Mutating an antibody against the flagellar protein FliJ

The target is FliJ, a helical protein of the bacterial flagellar export apparatus.

Target sequence: MKRFQFKLQKLLDLREAKEKEIKNELMKVLSEQNRERNFQHELNEKIAEYEGKLSEMQKKGVFNPAEAMAILRFADVSRNAIVASEKRVQALEPEVQRIRERLVVASREKKVVEKLKERKLDEYNYELNREISKENDDMNQKIYHKKIM

Starting antibody Fv, heavy and light variable domains: VH: EVQLLESGGGLVQPGGSLRLSCAASGFTFSSYDMSWVRQAPGKGLEWVSSIDKLGFLTYYADSVKGRFTISRDNSKNTLYLQMNSLRAEDTAVYYCARIDTSYGYIYAYMDVWGQGTTVTVSS VL: QAVLTQPASLSASPGASASLTCTLRSGISVSKKTIYWYQQKPGSPPQYLLRYLSDSDKQQGSGVPSRFSGSKDASANAGILLISGLQSEDEADYYCMIKSGNDYVFGGGTKLTVL

Computed backbone of the complex, before any changes:
Amino acid sequence: MKRFQFKLQKLLDLREAKEKEIKNELMKVLSEQNRERNFQHELNEKIAEYEGKLSEMQKKGVFNPAEAMAILRFADVSRNAIVASEKRVQALEPEVQRIRERLVVASREKKVVEKLKERKLDEYNYELNREISKENDDMNQKIYHKKIM
Amino acid sequence: EVQLLESGGGLVQPGGSLRLSCAASGFTFSSYDMSWVRQAPGKGLEWVSSIDKLGFLTYYADSVKGRFTISRDNSKNTLYLQMNSLRAEDTAVYYCARIDTSYGYIYAYMDVWGQGTTVTVSS
Amino acid sequence: QAVLTQPASLSASPGASASLTCTLRSGISVSKKTIYWYQQKPGSPPQYLLRYLSDSDKQQGSGVPSRFSGSKDASANAGILLISGLQSEDEADYYCMIKSGNDYVFGGGTKLTVL
Repeated sequence: MKRFQFKLQKLLDLREAKEKEIKNELMKVLSEQNRERNFQHELNEKIAEYEGKLSEMQKKGVFNPAEAMAILRFADVSRNAIVASEKRVQALEPEVQRIRERLVVASREKKVVEKLKERKLDEYNYELNREISKENDDMNQKIYHKKIM
Repeated sequence: EVQLLESGGGLVQPGGSLRLSCAASGFTFSSYDMSWVRQAPGKGLEWVSSIDKLGFLTYYADSVKGRFTISRDNSKNTLYLQMNSLRAEDTAVYYCARIDTSYGYIYAYMDVWGQGTTVTVSS
Repeated sequence: QAVLTQPASLSASPGASASLTCTLRSGISVSKKTIYWYQQKPGSPPQYLLRYLSDSDKQQGSGVPSRFSGSKDASANAGILLISGLQSEDEADYYCMIKSGNDYVFGGGTKLTVL
């Protein structure tokens, strides 16, 4: 009795590889957006640290005007950098959507062949079980018989 | 009414596997990052894993890396946690939690929690 | 050393104030970290309360009473959750959290008892 063999396995492998390639493209763009957002998060926290230093200077009465102005300028420049970073994140969104559309198509094309393989495996298992049952019946009856195709 | 409902918890022996599910309703599931947070009996909260809204970027606590796999099916509004090679220290209530990141990820926190599902790993 | 350290328990009287601390380990400055706070009542999941980075950058969770507030003690390297006008319903476990890269890190929790 032959093992299950799927005659379109090379096509399935090709479609799995195409889907994986597109998934990797999408992950690269999403990772770029994530790095920009981590930059925004860390820079916002750094602004808060420096503004905290300014607040401490005012409370203690030990005030250095040059240091205070440097902190205020850093905060201003850094807030503008956060805005610019968010613009870069949003500029990537159309590319994310284009890759997602390609992935939907590739996943659907792969799924068609996967479903065919599942159906062929179900047919194989059905025929295997029927053959086993027939062999048991023929053995019990001890009759000349023809092969069933 | 935003809801998260976990399922799939149970008793399992060390080295075993379980798959947790979290059914989401009342919000656009595909617009949110999601997470799993666990709580051992009598202990505090421990973040386990998170996943981005599209399901491609995954992150894990060191204690579960290589053993646990987070995933989601946005067509079914369902979050999953596949737990393999389970250990006694994985015994906990597992919470599904939604991550609020609507303001560009500068702030990220668990704003909606499920009721939890209990996983017990015991000989 | 744990990343976030909270006292295991705290007791206070109804109508009083409770000050719950969340101390960051050395090497992480509280002045630059947003501290997120969660409440968990017995038998229930946690609920988000509030976040605090600074007086100009803070947020109260939806439906959270104004008697809950956040602050920081820079000399102790700690975030603080202040609960004023304590009510019996405030008896709960309280957790702080920070975001570290892509990770979320919780404190061990404080059990607040209102006597």

The site lies on FliJ's helices and includes a nonpolar patch (L26, M27, L30), a polar stretch (N34, R37, N38, Q40, H41, N44) and an acidic end (E45, E49). Antibody residues are always marked heavy or light and are numbered sequentially along each chain; unmarked residues belong to FliJ. All structures and binding outcomes here are computed predictions, not laboratory measurements. Each mutant is made from, and compared with, the best design so far, called the working design.

1. What does heavy F56L do, given that the phenylalanine rests against K23, L26, M27, L30 and L103? Result: The mutant is predicted to bind far more weakly and is set aside. It cannot be placed reliably on FliJ, so its contacts are unknown. Leucine is also hydrophobic, which suggests that nonpolar character alone is not enough here.

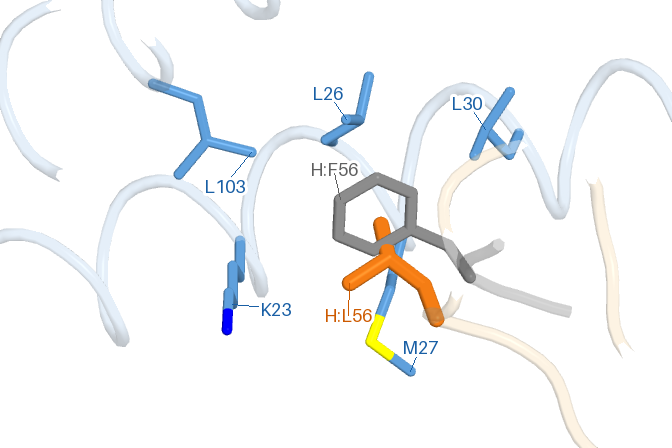
Heavy F56L, with the old side chain in gray, the new one in orange, and FliJ's K23, L26, M27, L30 and L103 in blue. Throughout, dashed lines are the polar contacts of just the one model drawn; only those that persist from model to model count as bonds in the text.

2. Heavy Y59 forms a hydrogen bond with N34. How does heavy Y59P fare? Result: Predicted binding is much weaker, so the tyrosine stays. No dependable bound structure emerges. Proline has no hydroxyl to offer N34 and also restricts the backbone, and either could contribute.

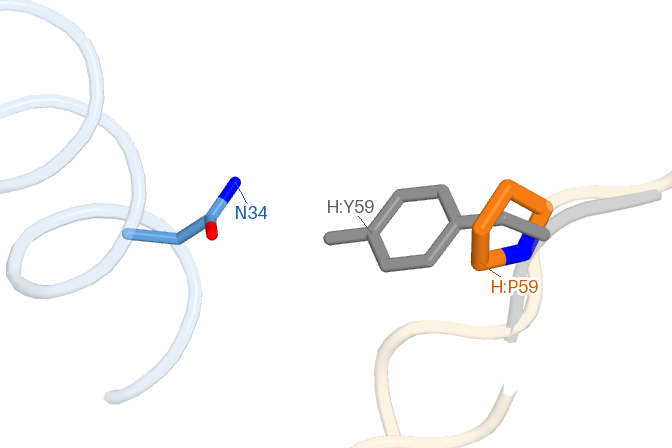
Heavy Y59P beside N34, with the mutant laid onto the earlier design's pose.

3. Light K33 lies against E45 and forms a salt bridge with it. What follows from light K33A? Result: This mutant is predicted to bind more weakly and is dropped. Its position on FliJ is uncertain, but alanine is short and uncharged, so losing the pairing with E45 is a likely cause.

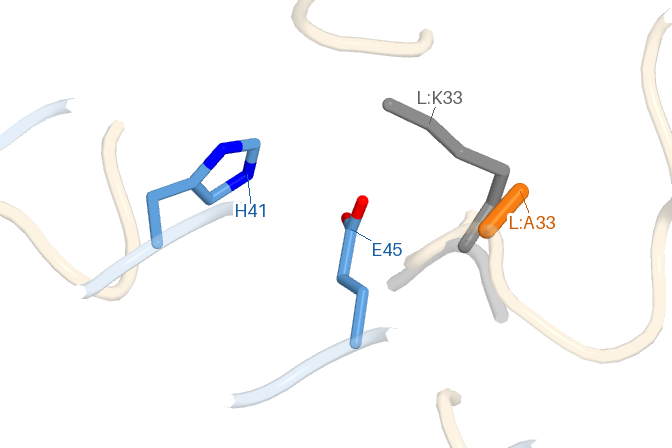
Light K33A with H41 and E45.

4. What about heavy L54W, where the leucine touches L30 and R100? Result: The antibody is predicted to bind far more weakly, and the working design is unchanged. The modelled complex is too uncertain to show new contacts. Tryptophan's broad double ring may fit this spot poorly.

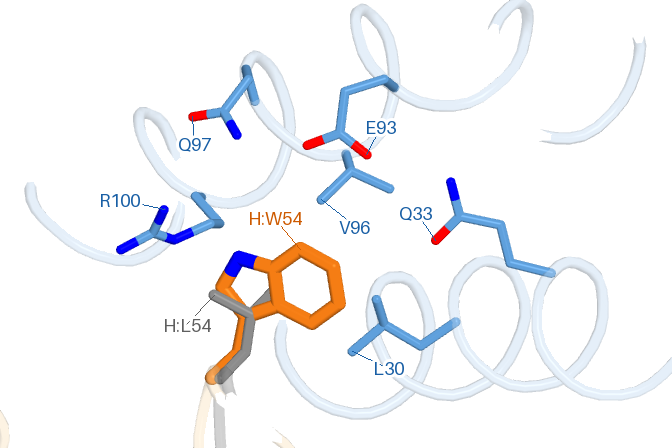
Heavy L54W among L30, Q33, E93, V96, Q97 and R100.

5. Heavy L54V shortens the same leucine next to L30 and R100. What is the effect? Result: Weaker binding is predicted, and the mutation is not kept. Again there is no trustworthy placement. Valine may lack the reach to cover both target residues.

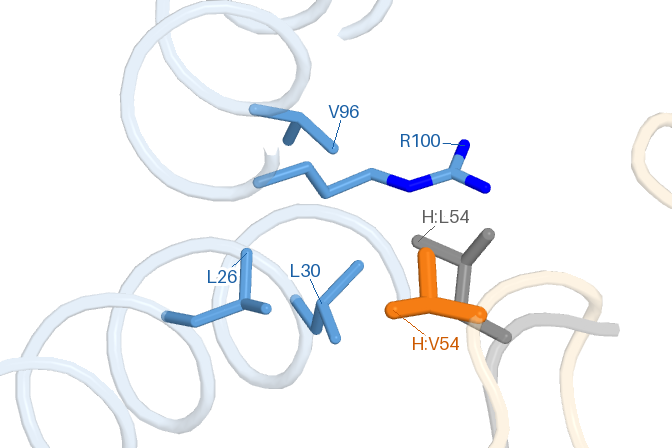
Heavy L54V with L26, L30, V96 and R100.

6. How does heavy F56I compare with the phenylalanine that contacts K23, L26, M27, L30 and L103? Result: The mutant is predicted to bind more tightly and becomes the working design. Isoleucine keeps L26, M27 and L30 but gives up K23 and L103, and light D57 loses a hydrogen bond to N44. These contacts alone do not explain the gain. Since its isomer leucine fares so differently, isoleucine's branching close to the backbone may suit the patch or the loop's shape.

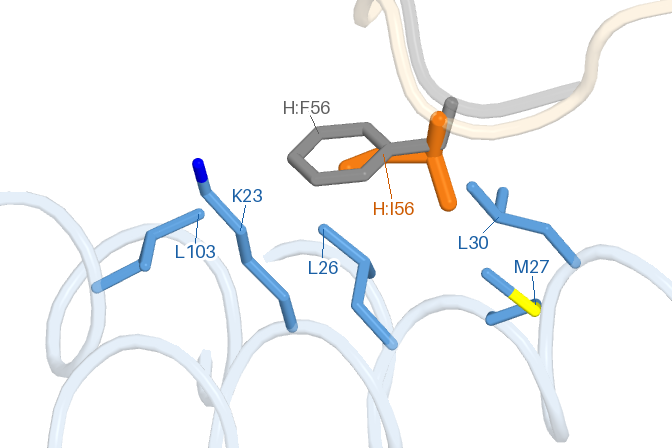
Heavy F56I with K23, L26, M27, L30 and L103.

7. With heavy I56 in place, what happens when heavy L54Y replaces the leucine touching L30 and R100? Result: Tighter binding is predicted, and the mutation joins the working design. Tyrosine retains both contacts and adds V96. Elsewhere, heavy I106 gains a backbone hydrogen bond with H41 and light D57 regains its bond to N44, while light K33 loses its close packing against E45. A single flat ring plausibly covers more surface than leucine without tryptophan's bulk, although tryptophan is tested only alongside heavy F56.

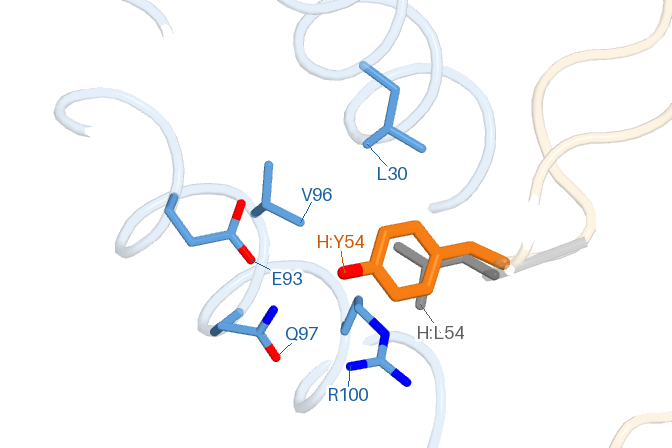
Heavy L54Y among L30, E93, V96, Q97 and R100.

8. That tyrosine now meets L30, V96 and R100. What does heavy Y54K do? Result: The mutant is predicted to bind far more weakly, so tyrosine remains. No reliable bound arrangement is found. Lysine removes the ring and would bring a positive charge near R100 and two nonpolar side chains, probably an unfavorable setting.

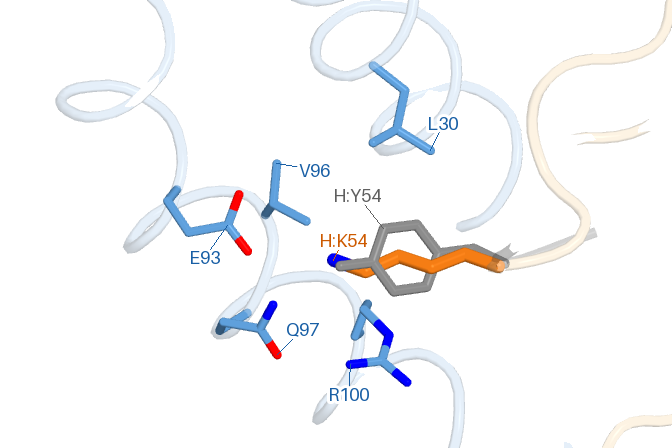
Heavy Y54K laid onto the earlier design's pose, with L30, E93, V96, Q97 and R100.

9. Light K32 leans on E49 in the working design. What comes of removing its side chain with light K32G? Result: The antibody is predicted to bind more tightly, and this mutation is carried forward. Glycine only grazes E45, A48 and E49, and the bond from light D57 to N44 disappears again. The contacts offer no clear explanation. Glycine may let the loop settle more comfortably, and a lysine near an acidic residue need not be an asset.

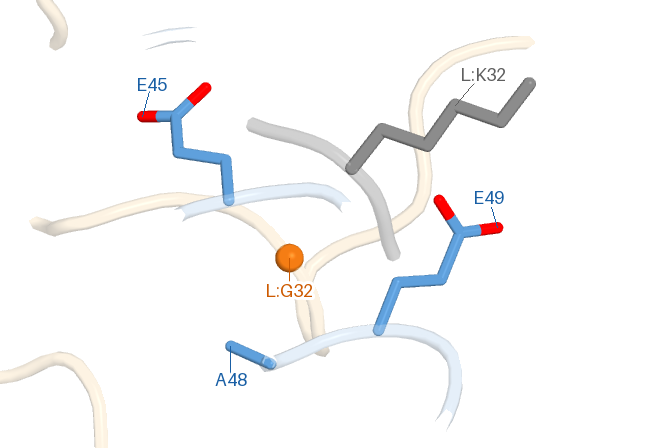
Light K32G with E45, A48 and E49.

10. Heavy I106 sits against Q40 and H41. Does heavy I106Y make a difference? Result: Predicted binding is about the same, and isoleucine is retained. Tyrosine keeps both contacts and also reaches N44, so extra coverage of this polar stretch seems to add little.

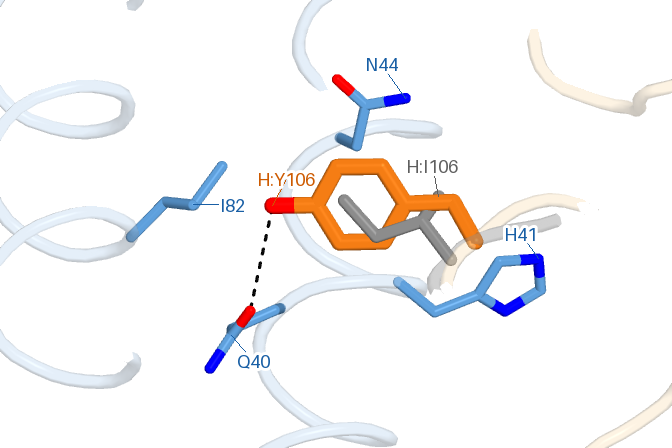
Heavy I106Y with Q40, H41, N44 and I82.

11. Light S29 has no consistent contact with FliJ. How does light S29K perform? Result: The mutant is predicted to bind about as tightly as the working design, which stands. Lysine just brushes E49. Light T34 gains a backbone hydrogen bond with E45, while heavy I106 loses its packing against H41. These shifts may cancel, or the new charge may be too exposed to matter.

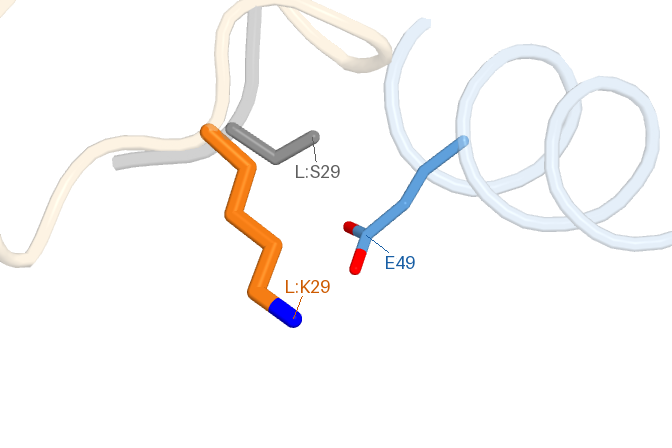
Light S29K beside E49.

12. What does heavy D52E change, when the aspartate makes only glancing contact with L30? Result: There is essentially no change in predicted binding, and aspartate stays. Glutamate likewise only skims L30. The same charge on a longer side chain apparently finds no new partner.

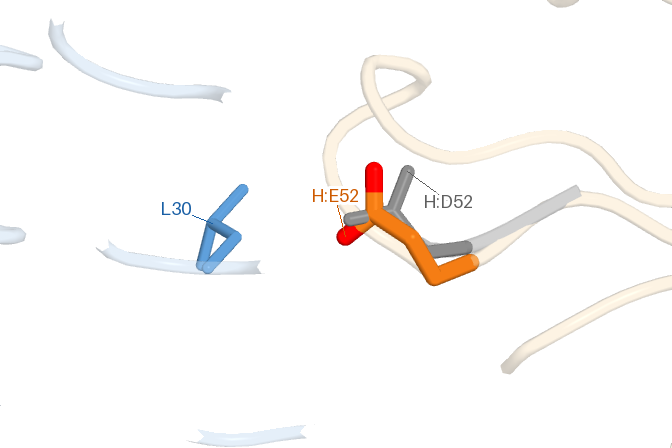
Heavy D52E beside L30.

13. Light K33 both rests on E45 and forms a salt bridge with it in the working design. What happens with light K33Y? Result: This mutant is predicted to bind more weakly and is discarded. Tyrosine makes no lasting contact with FliJ, and the antibody sits differently on the target. Together with the alanine mutant, this suggests that bulk cannot stand in for lysine's charge.

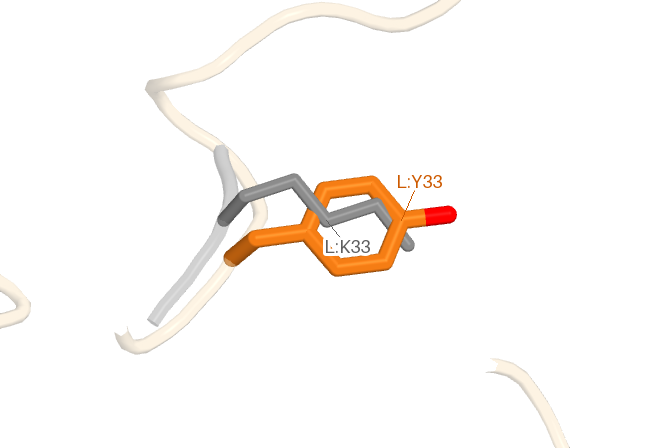
Light K33Y, with the old antibody laid onto the new pose and no FliJ residue close enough to be drawn.

14. Heavy L57 contacts L30. What is the effect of heavy L57M? Result: Binding is predicted to be roughly unchanged, so leucine is kept. Methionine spreads across M27, L30 and S31, but the cost of ordering its flexible side chain may offset the wider contact.

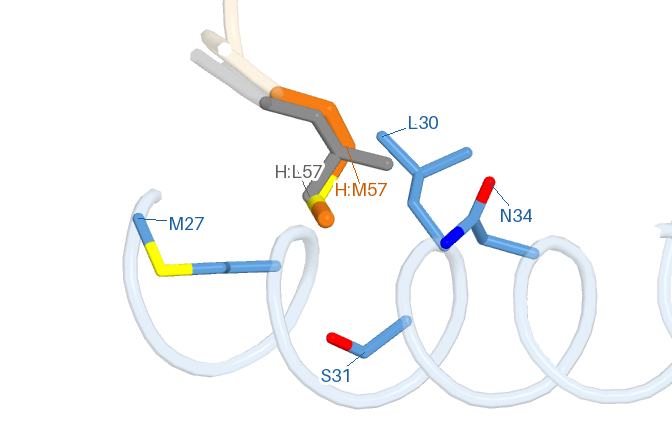
Heavy L57M with M27, L30, S31 and N34.

The best design overall combines heavy F56I, heavy L54Y and light K32G. It is predicted to bind far more tightly than the starting antibody, and its interface is modelled with confidence.

Final sequence: VH: EVQLLESGGGLVQPGGSLRLSCAASGFTFSSYDMSWVRQAPGKGLEWVSSIDKYGILTYYADSVKGRFTISRDNSKNTLYLQMNSLRAEDTAVYYCARIDTSYGYIYAYMDVWGQGTTVTVSS VL: QAVLTQPASLSASPGASASLTCTLRSGISVSGKTIYWYQQKPGSPPQYLLRYLSDSDKQQGSGVPSRFSGSKDASANAGILLISGLQSEDEADYYCMIKSGNDYVFGGGTKLTVL

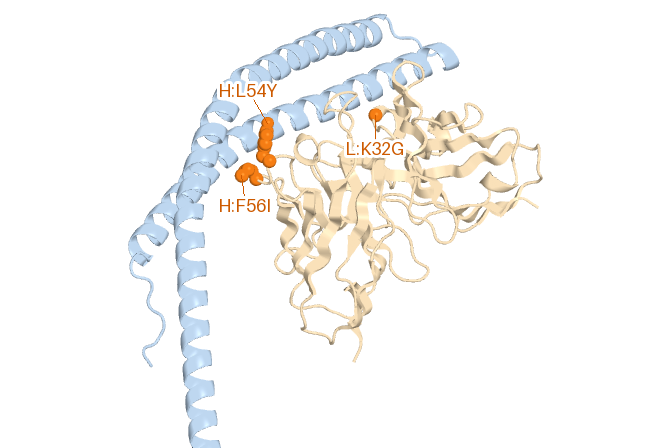
The whole final complex, with FliJ in pale blue, the antibody in pale orange and the side chains that differ from the start as orange spheres.

What does FliJ want from a binder? At the nonpolar patch, the predictions favor particular shapes in heavy CDR2: isoleucine at heavy 56 against L26, M27 and L30, tyrosine at heavy 54 across L30, V96 and R100, and leucine or methionine at heavy 57. At the acidic end, they favor a positive lysine at light 33 paired with E45, and glycine over lysine at light 32.

Along the polar stretch, they favor keeping heavy Y59, hydrogen-bonded to N34, and accept isoleucine or tyrosine at heavy 106. The modelled interface also has heavy Y105 against R37, Q40 and E86, light N102 hydrogen-bonded to N34 and N38, and light L53 against A48, though no mutant tests these.

The predictions argue against leucine at heavy 56, against tryptophan, valine or lysine at heavy 54, against proline at heavy 59, and against alanine or tyrosine at light 33. Wider contact alone does not ensure tighter predicted binding: side-chain shape and the placement of charge appear to matter more.